A leucine closes the target sequence, at the tip of a short helix that lies beside a strand and a loop. Together they formed the binding site on this acyl-CoA synthetase from Actinomycetes, possibly one domain of the enzyme.

Target: MASREVEDAVYTHPDVAEVAVIGTPDDKWIEAITAVVVLREDAAGVTPDGLIAHVKERIAPFKVPKQVVFVDELPRNQSGKLLKRELRATL

Starting antibody Fv: VH: EVQLVESGGGLVQPGGSLRLSCATSGYTFNSYWMHWMRQAPGKGLEWVAGIIIQIDQISHNQRFMDRFTISVDKSTSTAYMQMNSLRAEDTAVYYCARQGLFSRDSSHIAFDVWGQGTLVTVSS VL: DIQMTQSPSSLSASVGDRVTITCRASQDIDNLLNWYQQKPGKAPKLLIYYADNLQSGVPSRFSGSGSGTDYTLTISSLQPEDFATYYCQQGDEFPRTFGQGTKVEIK

Modelled complex:
Amino acid sequence: MASREVEDAVYTHPDVAEVAVIGTPDDKWIEAITAVVVLREDAAGVTPDGLIAHVKERIAPFKVPKQVVFVDELPRNQSGKLLKRELRATL
Amino acid sequence: EVQLVESGGGLVQPGGSLRLSCATSGYTFNSYWMHWMRQAPGKGLEWVAGIIIQIDQISHNQRFMDRFTISVDKSTSTAYMQMNSLRAEDTAVYYCARQGLFSRDSSHIAFDVWGQGTLVTVSS
Amino acid sequence: DIQMTQSPSSLSASVGDRVTITCRASQDIDNLLNWYQQKPGKAPKLLIYYADNLQSGVPSRFSGSGSGTDYTLTISSLQPEDFATYYCQQGDEFPRTFGQGTKVEIK
């Protein structure tokens, strides 16, 4: 629930292709709210701080990710479902 | 070609300090973890510490965290391990190894490329 | 800490034999288990990740299986170059931990 709200705010950035948000109160395997982000192929100049600033304008301050990790792809099965155990094992 | 090259090993007296380096090339340094493992002569492998390079987030084996610290220099694509208060039981070959952050050409839950190791000998 | 126990500690086999090595975790590790090969004087080499995925460039005679706490590495037809020590490693929790190793000797 909380991670979806944060994901939706991150998705408003035009250069974000995919996101998974972890470290919310209901999903605590990492110390801080973290956005794991796949950028669009044509993205240029996107930084963690820039993305965080974008999200700050759109949701409550305590929900804003403390950190952003850029990755090439998110771990999904053949049906497109996010594989949280792989995400947890890699982060 | 992906390469990891450890250096900085050698002979040191008990109580001494040593800084190991892991120079990398052939891949995007920031898209990976860097891990350190060690192997005492004739013994098995032991994980020491790892760092998610993009966010500088370190995971430590508690057995070493008071004496060994790890860091990276992103501008030179190099990882470091500072080893202090060394003891005879720290004698080992030390390896660096990478772990992917969902890179298309990596096995993202495993240590997919290792350096050749650097020997640290702690002896009077 | 998750303890990883391998069996056997060593074995001898002939070229062409089927070899199995087992690895037991002290708790369920949700298939977050990797296998490495190490030849004398060399760094470990990844063989199998995530219990049963073959690493690129690894011969197909190697395979992994298992779930929960019990995992197996199989070499379907042992070759002379497979003389090595094999390690399992769990990726479920920190600290990452390895099995004690299994030395495979060719008769």

Every structure was predicted, and every binding outcome was computed from those structures rather than measured. Numbering is sequential along each chain. Antibody residues are marked heavy or light, and unmarked residues are the target's.

The first mutant had histidine in place of heavy Gly100, aspartate in place of light Leu32 and tyrosine in place of light Gly91. The glycines had grazed Thr90 and Ala89 respectively, and the leucine had rested on Ala89. The mutant was predicted to bind less tightly than the starting design. No reliable pose emerged, perhaps because large rings crowded the helix.

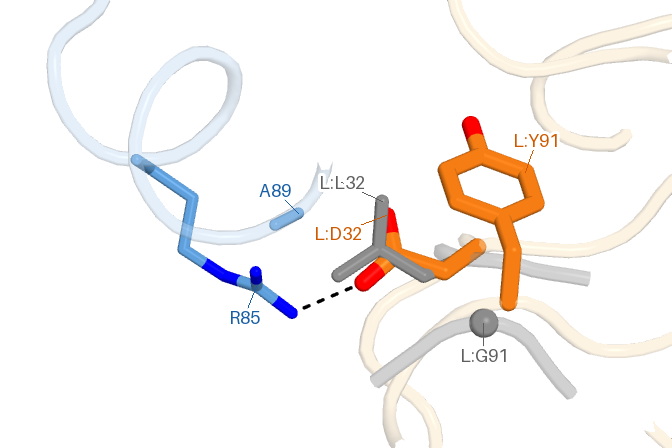
Aspartate at light 32 and tyrosine at light 91 near Arg85 and Ala89, with old side chains gray, new ones orange and target residues blue. Throughout, dashed lines are the polar contacts of just the one model drawn; the description keeps to bonds found in a majority of the models.

Next came arginine in place of heavy Gln57, which had touched Ile30 and hydrogen-bonded to Gln67, and lysine in place of heavy Arg104, which had lain against Asp72. The pair was judged likely to benefit binding and became the parent sequence. Heavy Arg57 hydrogen-bonded to the Leu91 backbone, plausibly suiting the negatively charged chain end. Heavy Lys104 stayed against Asp72 and added a hydrogen bond through its own backbone, while heavy Phe102 paired backbone to backbone with Asp72 and Glu73. Either edit could have driven the gain.

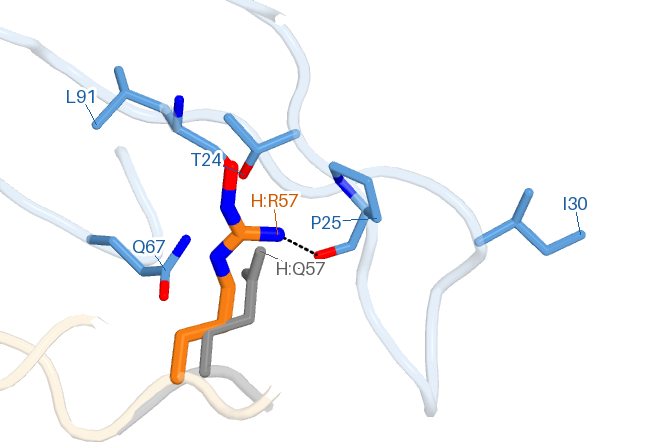
Arginine at heavy 57 among Thr24, Pro25, Ile30, Gln67 and Leu91.

Glutamate in place of heavy Gln99, which had skimmed Thr90, came with lysine in place of light Asp30, which had leaned on Arg85. The predicted grip loosened sharply, and the parent sequence stayed. The pose was uncertain, but lysine beside Arg85 may have caused repulsion.

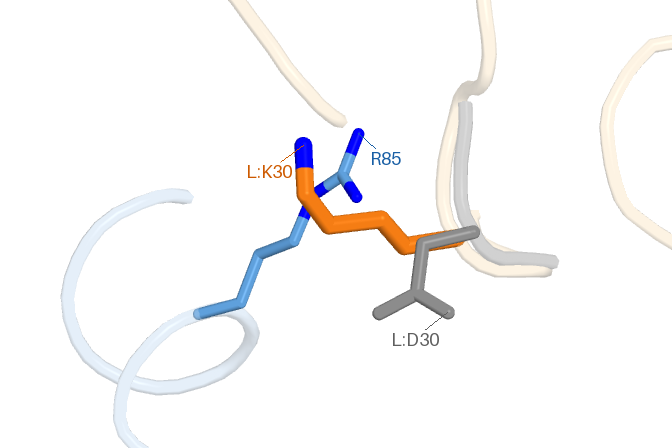
Lysine at light 30 near Arg85, overlaid on the parent pose.

Another mutant had arginine in place of heavy Phe102 and tryptophan in place of heavy Lys104. The phenylalanine had nestled among Val71, Pro75, Glu86, Leu87 and Thr90, and the lysine had held Asp72. When modeled, the complex was greatly destabilized. No dependable pose remained; a charge probably suited that largely nonpolar patch poorly.

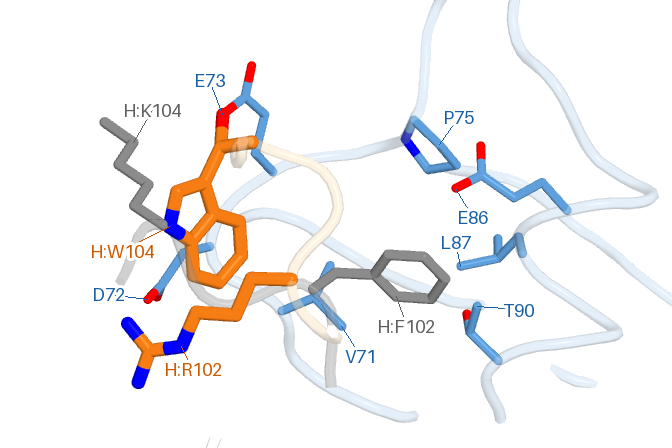
Arginine at heavy 102 and tryptophan at heavy 104 near Val71, Asp72, Pro75 and Leu87.

Valine in place of heavy Ile55, which had covered Val69, was paired with serine in place of heavy Gly100, at the edge of Thr90. This mutant was expected to bind far less tightly than the parent sequence. It could not be placed with confidence, leaving unexplained why such small edits cost so much.

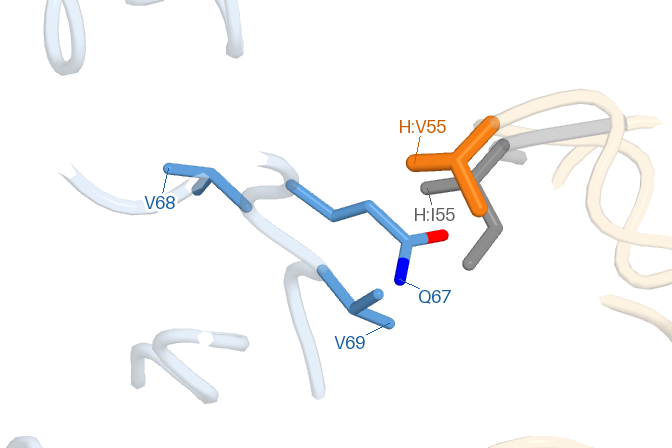
Valine at heavy 55 beside Gln67, Val68 and Val69.

Isoleucine in place of heavy Leu101 came with glutamate in place of light Asp30 and asparagine in place of light Arg96. The leucine had touched Val69 and Leu91, the aspartate had met Arg85, and the arginine had hydrogen-bonded to the Ala89 backbone. The set was predicted to be detrimental to binding. The pose was unresolved, though asparagine was probably too short to reach Ala89.

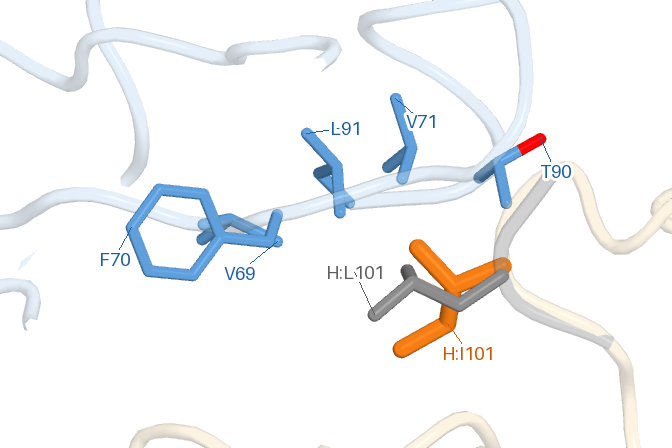
Isoleucine at heavy 101 near Val69, Val71 and Leu91.

Tryptophan in place of heavy Gln54 accompanied glutamate in place of heavy Arg57. The glutamine had lain along Val69 and Phe70, hydrogen-bonding to the latter's backbone, and the arginine had held Leu91. The computed grip loosened greatly. No trustworthy pose was found, and both backbone bonds may have been lost.

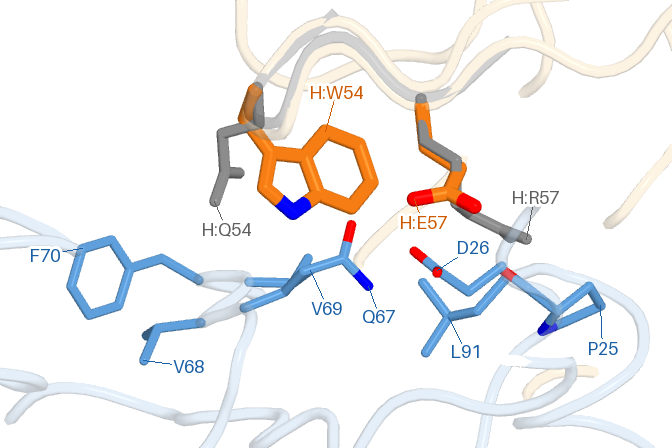
Tryptophan at heavy 54 and glutamate at heavy 57 near Val69, Phe70 and Leu91, overlaid on the parent pose.

The next mutant had leucine in place of heavy Ile52, glycine in place of heavy Asp105 and tryptophan in place of light Phe94. Only the isoleucine had made steady contact, with Leu91. The modeled complex was stabilized, and this became the parent sequence. The new leucine and tryptophan merely brushed Leu91, and the glycine made no lasting contact. Elsewhere, heavy Gln99 gained a hydrogen bond to the Thr90 backbone and light Tyr50 settled on Glu86, while heavy Trp33 stopped resting on Thr90. The benefit may therefore have been indirect.

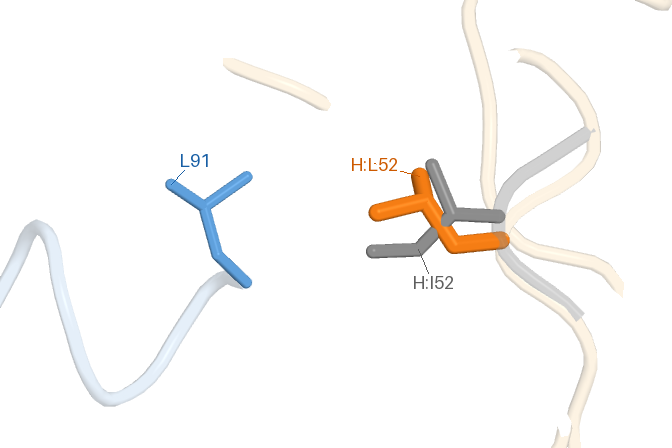
Leucine at heavy 52 beside Leu91.

On the light chain, glutamine in place of Asp30, glutamate in place of Asp92 and leucine in place of Arg96 came together. Light Asp30 had touched Arg85, light Asp92 had formed a salt bridge with it, and light Arg96 had bonded to Ala89. The mutant was predicted to bind much less tightly than the parent sequence. Its pose was unreliable, but leucine's side chain could not donate a hydrogen bond, and the weaker negative charge near Arg85 may also have hurt.

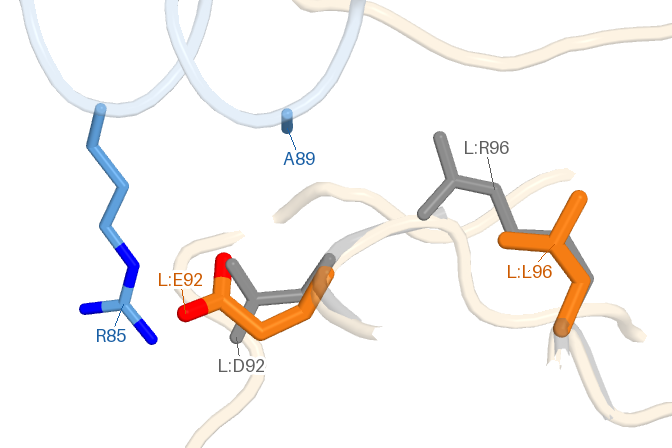
Glutamate at light 92 and leucine at light 96 near Arg85 and Ala89, overlaid on the parent pose.

Asparagine in place of heavy Ile109, which had grazed Glu86 and Thr90, came with leucine in place of light Tyr50, which had rested on Glu86. These edits were predicted to benefit binding and entered the parent sequence. Heavy Asn109 hydrogen-bonded to Thr90, while light Leu50 only skimmed Glu86. A small amide suiting the threonine was a plausible reason, though neither edit was tested alone.

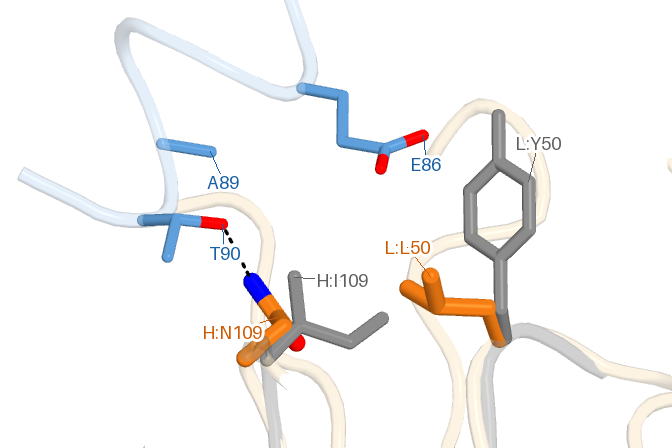
Asparagine at heavy 109 and leucine at light 50 near Glu86, Ala89 and Thr90.

Phenylalanine in place of heavy Gln54, the partner of Val69 and Phe70, was combined with arginine in place of heavy Phe102, which had spanned strand, loop and helix. The predicted grip slackened severely. Heavy Phe54 left the strand for Pro48. Heavy Arg102 kept Val71 and Pro75 and formed a salt bridge with Glu73, but lost Glu86, Leu87 and Thr90. The salt bridge apparently could not repay these losses.

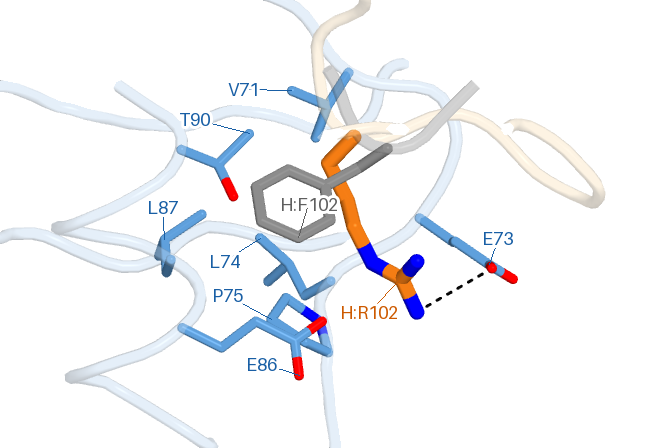
Arginine at heavy 102 among Val71, Glu73, Pro75 and Leu87.

Arginine in place of heavy Leu52, at the fringe of Leu91, came with tryptophan in place of heavy Phe102, seated between Val71 and Leu87. In the model, the complex was strongly destabilized. No convincing pose appeared; either larger side chain might have been hard to fit.

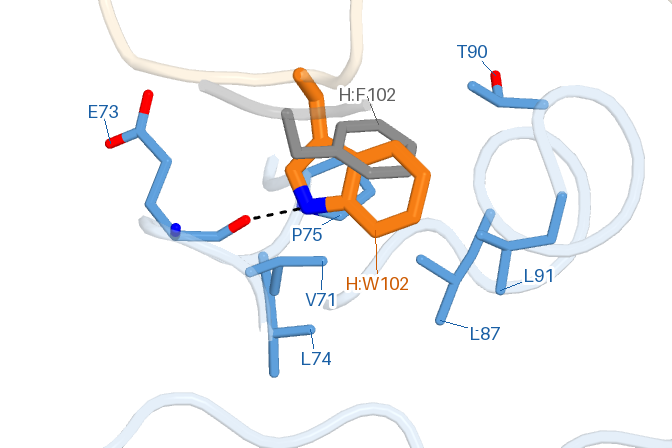
Tryptophan at heavy 102 near Val71, Pro75, Leu87 and Thr90.

A heavy-chain mutant had isoleucine in place of Phe102, threonine in place of His108 and leucine in place of Asn109. The phenylalanine had filled the nonpolar patch, and the others had hydrogen-bonded to Glu86 and Thr90 respectively. It was expected to bind far less tightly than the parent sequence. Heavy Ile102 reached only Val71, Glu73 and Pro75, heavy Thr108 lost steady contact, and heavy Leu109 touched Glu86 and Thr90 without hydrogen bonding. Heavy Lys104 also released Asp72. Nonpolar contact seemingly could not replace the lost bonds and ring.

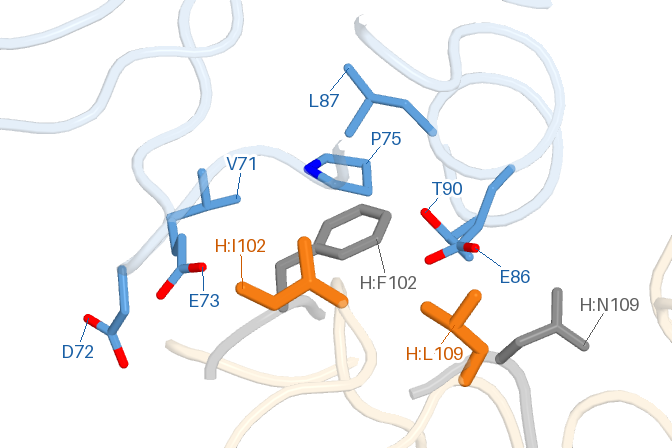
Isoleucine at heavy 102 and leucine at heavy 109 near Val71, Pro75, Glu86 and Thr90.

Valine in place of heavy Gln54 and tyrosine in place of heavy Asn109 replaced the amides bonded to Phe70 and Thr90. The pair was predicted to be highly detrimental to binding. The pose was indeterminate, but valine lacked a polar group and tyrosine may have been too long.

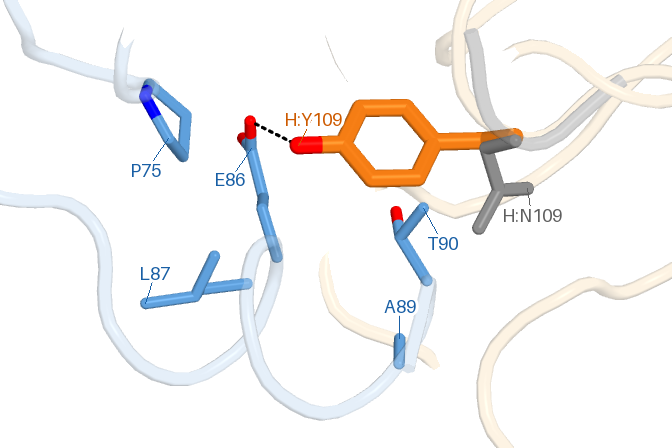
Tyrosine at heavy 109 near Glu86, Leu87 and Thr90.

Alanine in place of heavy Phe102 came with threonine in place of light Gly91 and lysine in place of light Arg96. The ring had covered the patch around Leu87, the glycine had brushed Ala89, and the arginine had bonded to its backbone. The computed grip loosened. Heavy Ala102 retained only its backbone bond to Asp72, and both new light residues merely grazed Ala89. Lost packing and hydrogen bonds probably contributed together.

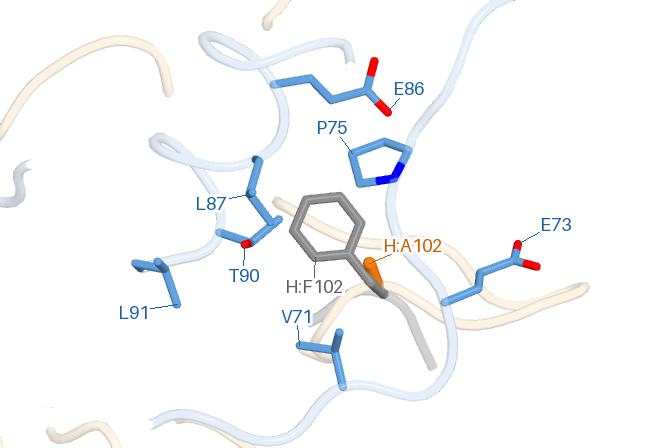
Alanine at heavy 102 near Val71, Pro75, Leu87 and Thr90.

Valine in place of heavy Leu52 was joined by leucine in place of light Asp28 and valine in place of light Arg96. The old leucine had skimmed Leu91, the aspartate had held Arg85 by a salt bridge and a backbone hydrogen bond, and the arginine had bonded to Ala89. The modeled complex was greatly destabilized. No credible pose emerged, possibly because both light-chain anchors had become nonpolar.

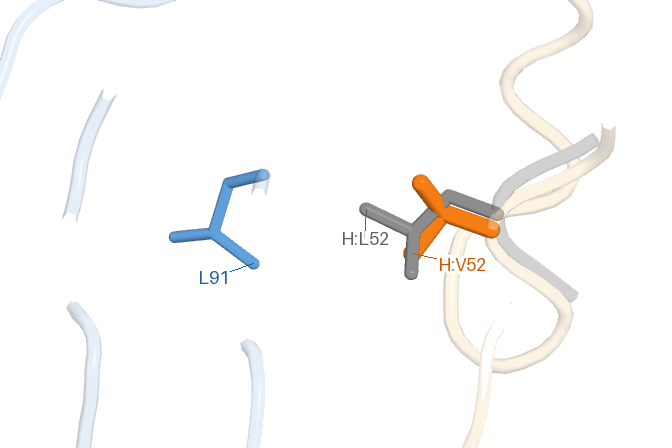
Valine at heavy 52 beside Leu91.

The best design was the mutant that introduced heavy Asn109 and light Leu50, carrying forward heavy Leu52, Arg57, Lys104 and Gly105 and light Trp94. It was predicted to bind far better than the starting design, with moderate confidence in its interface.

Final sequence: VH: EVQLVESGGGLVQPGGSLRLSCATSGYTFNSYWMHWMRQAPGKGLEWVAGILIQIDRISHNQRFMDRFTISVDKSTSTAYMQMNSLRAEDTAVYYCARQGLFSKGSSHNAFDVWGQGTLVTVSS VL: DIQMTQSPSSLSASVGDRVTITCRASQDIDNLLNWYQQKPGKAPKLLIYLADNLQSGVPSRFSGSGSGTDYTLTISSLQPEDFATYYCQQGDEWPRTFGQGTKVEIK

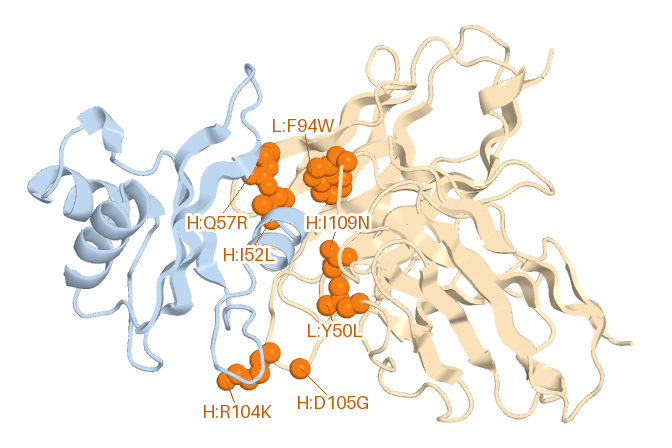
The final complex, with the target pale blue, the antibody pale orange and side chains differing from the start as orange spheres.

The predictions favored phenylalanine at heavy 102, packed among Val71, Pro75, Leu87 and Thr90, with its backbone paired to the target's loop and heavy Lys104 on Asp72. Along the strand they favored heavy Gln54 bonded to Phe70 and heavy Ile55 on Val69. The helix end suited hydrogen-bond donors: heavy Trp33, Gln99 and Asn109 for Thr90, heavy Arg57 for Leu91 and light Arg96 for Ala89. Heavy His108 suited Glu86, and aspartates at light 28, 30 and 92 complemented Arg85.

Since edits always came in groups, these preferences remained inferences. The predictions argued against replacing heavy Phe102, trading hydrogen-bonding side chains for nonpolar ones, removing negative charge near Arg85, and enlarging heavy Gly100 or light Gly91 beside the helix.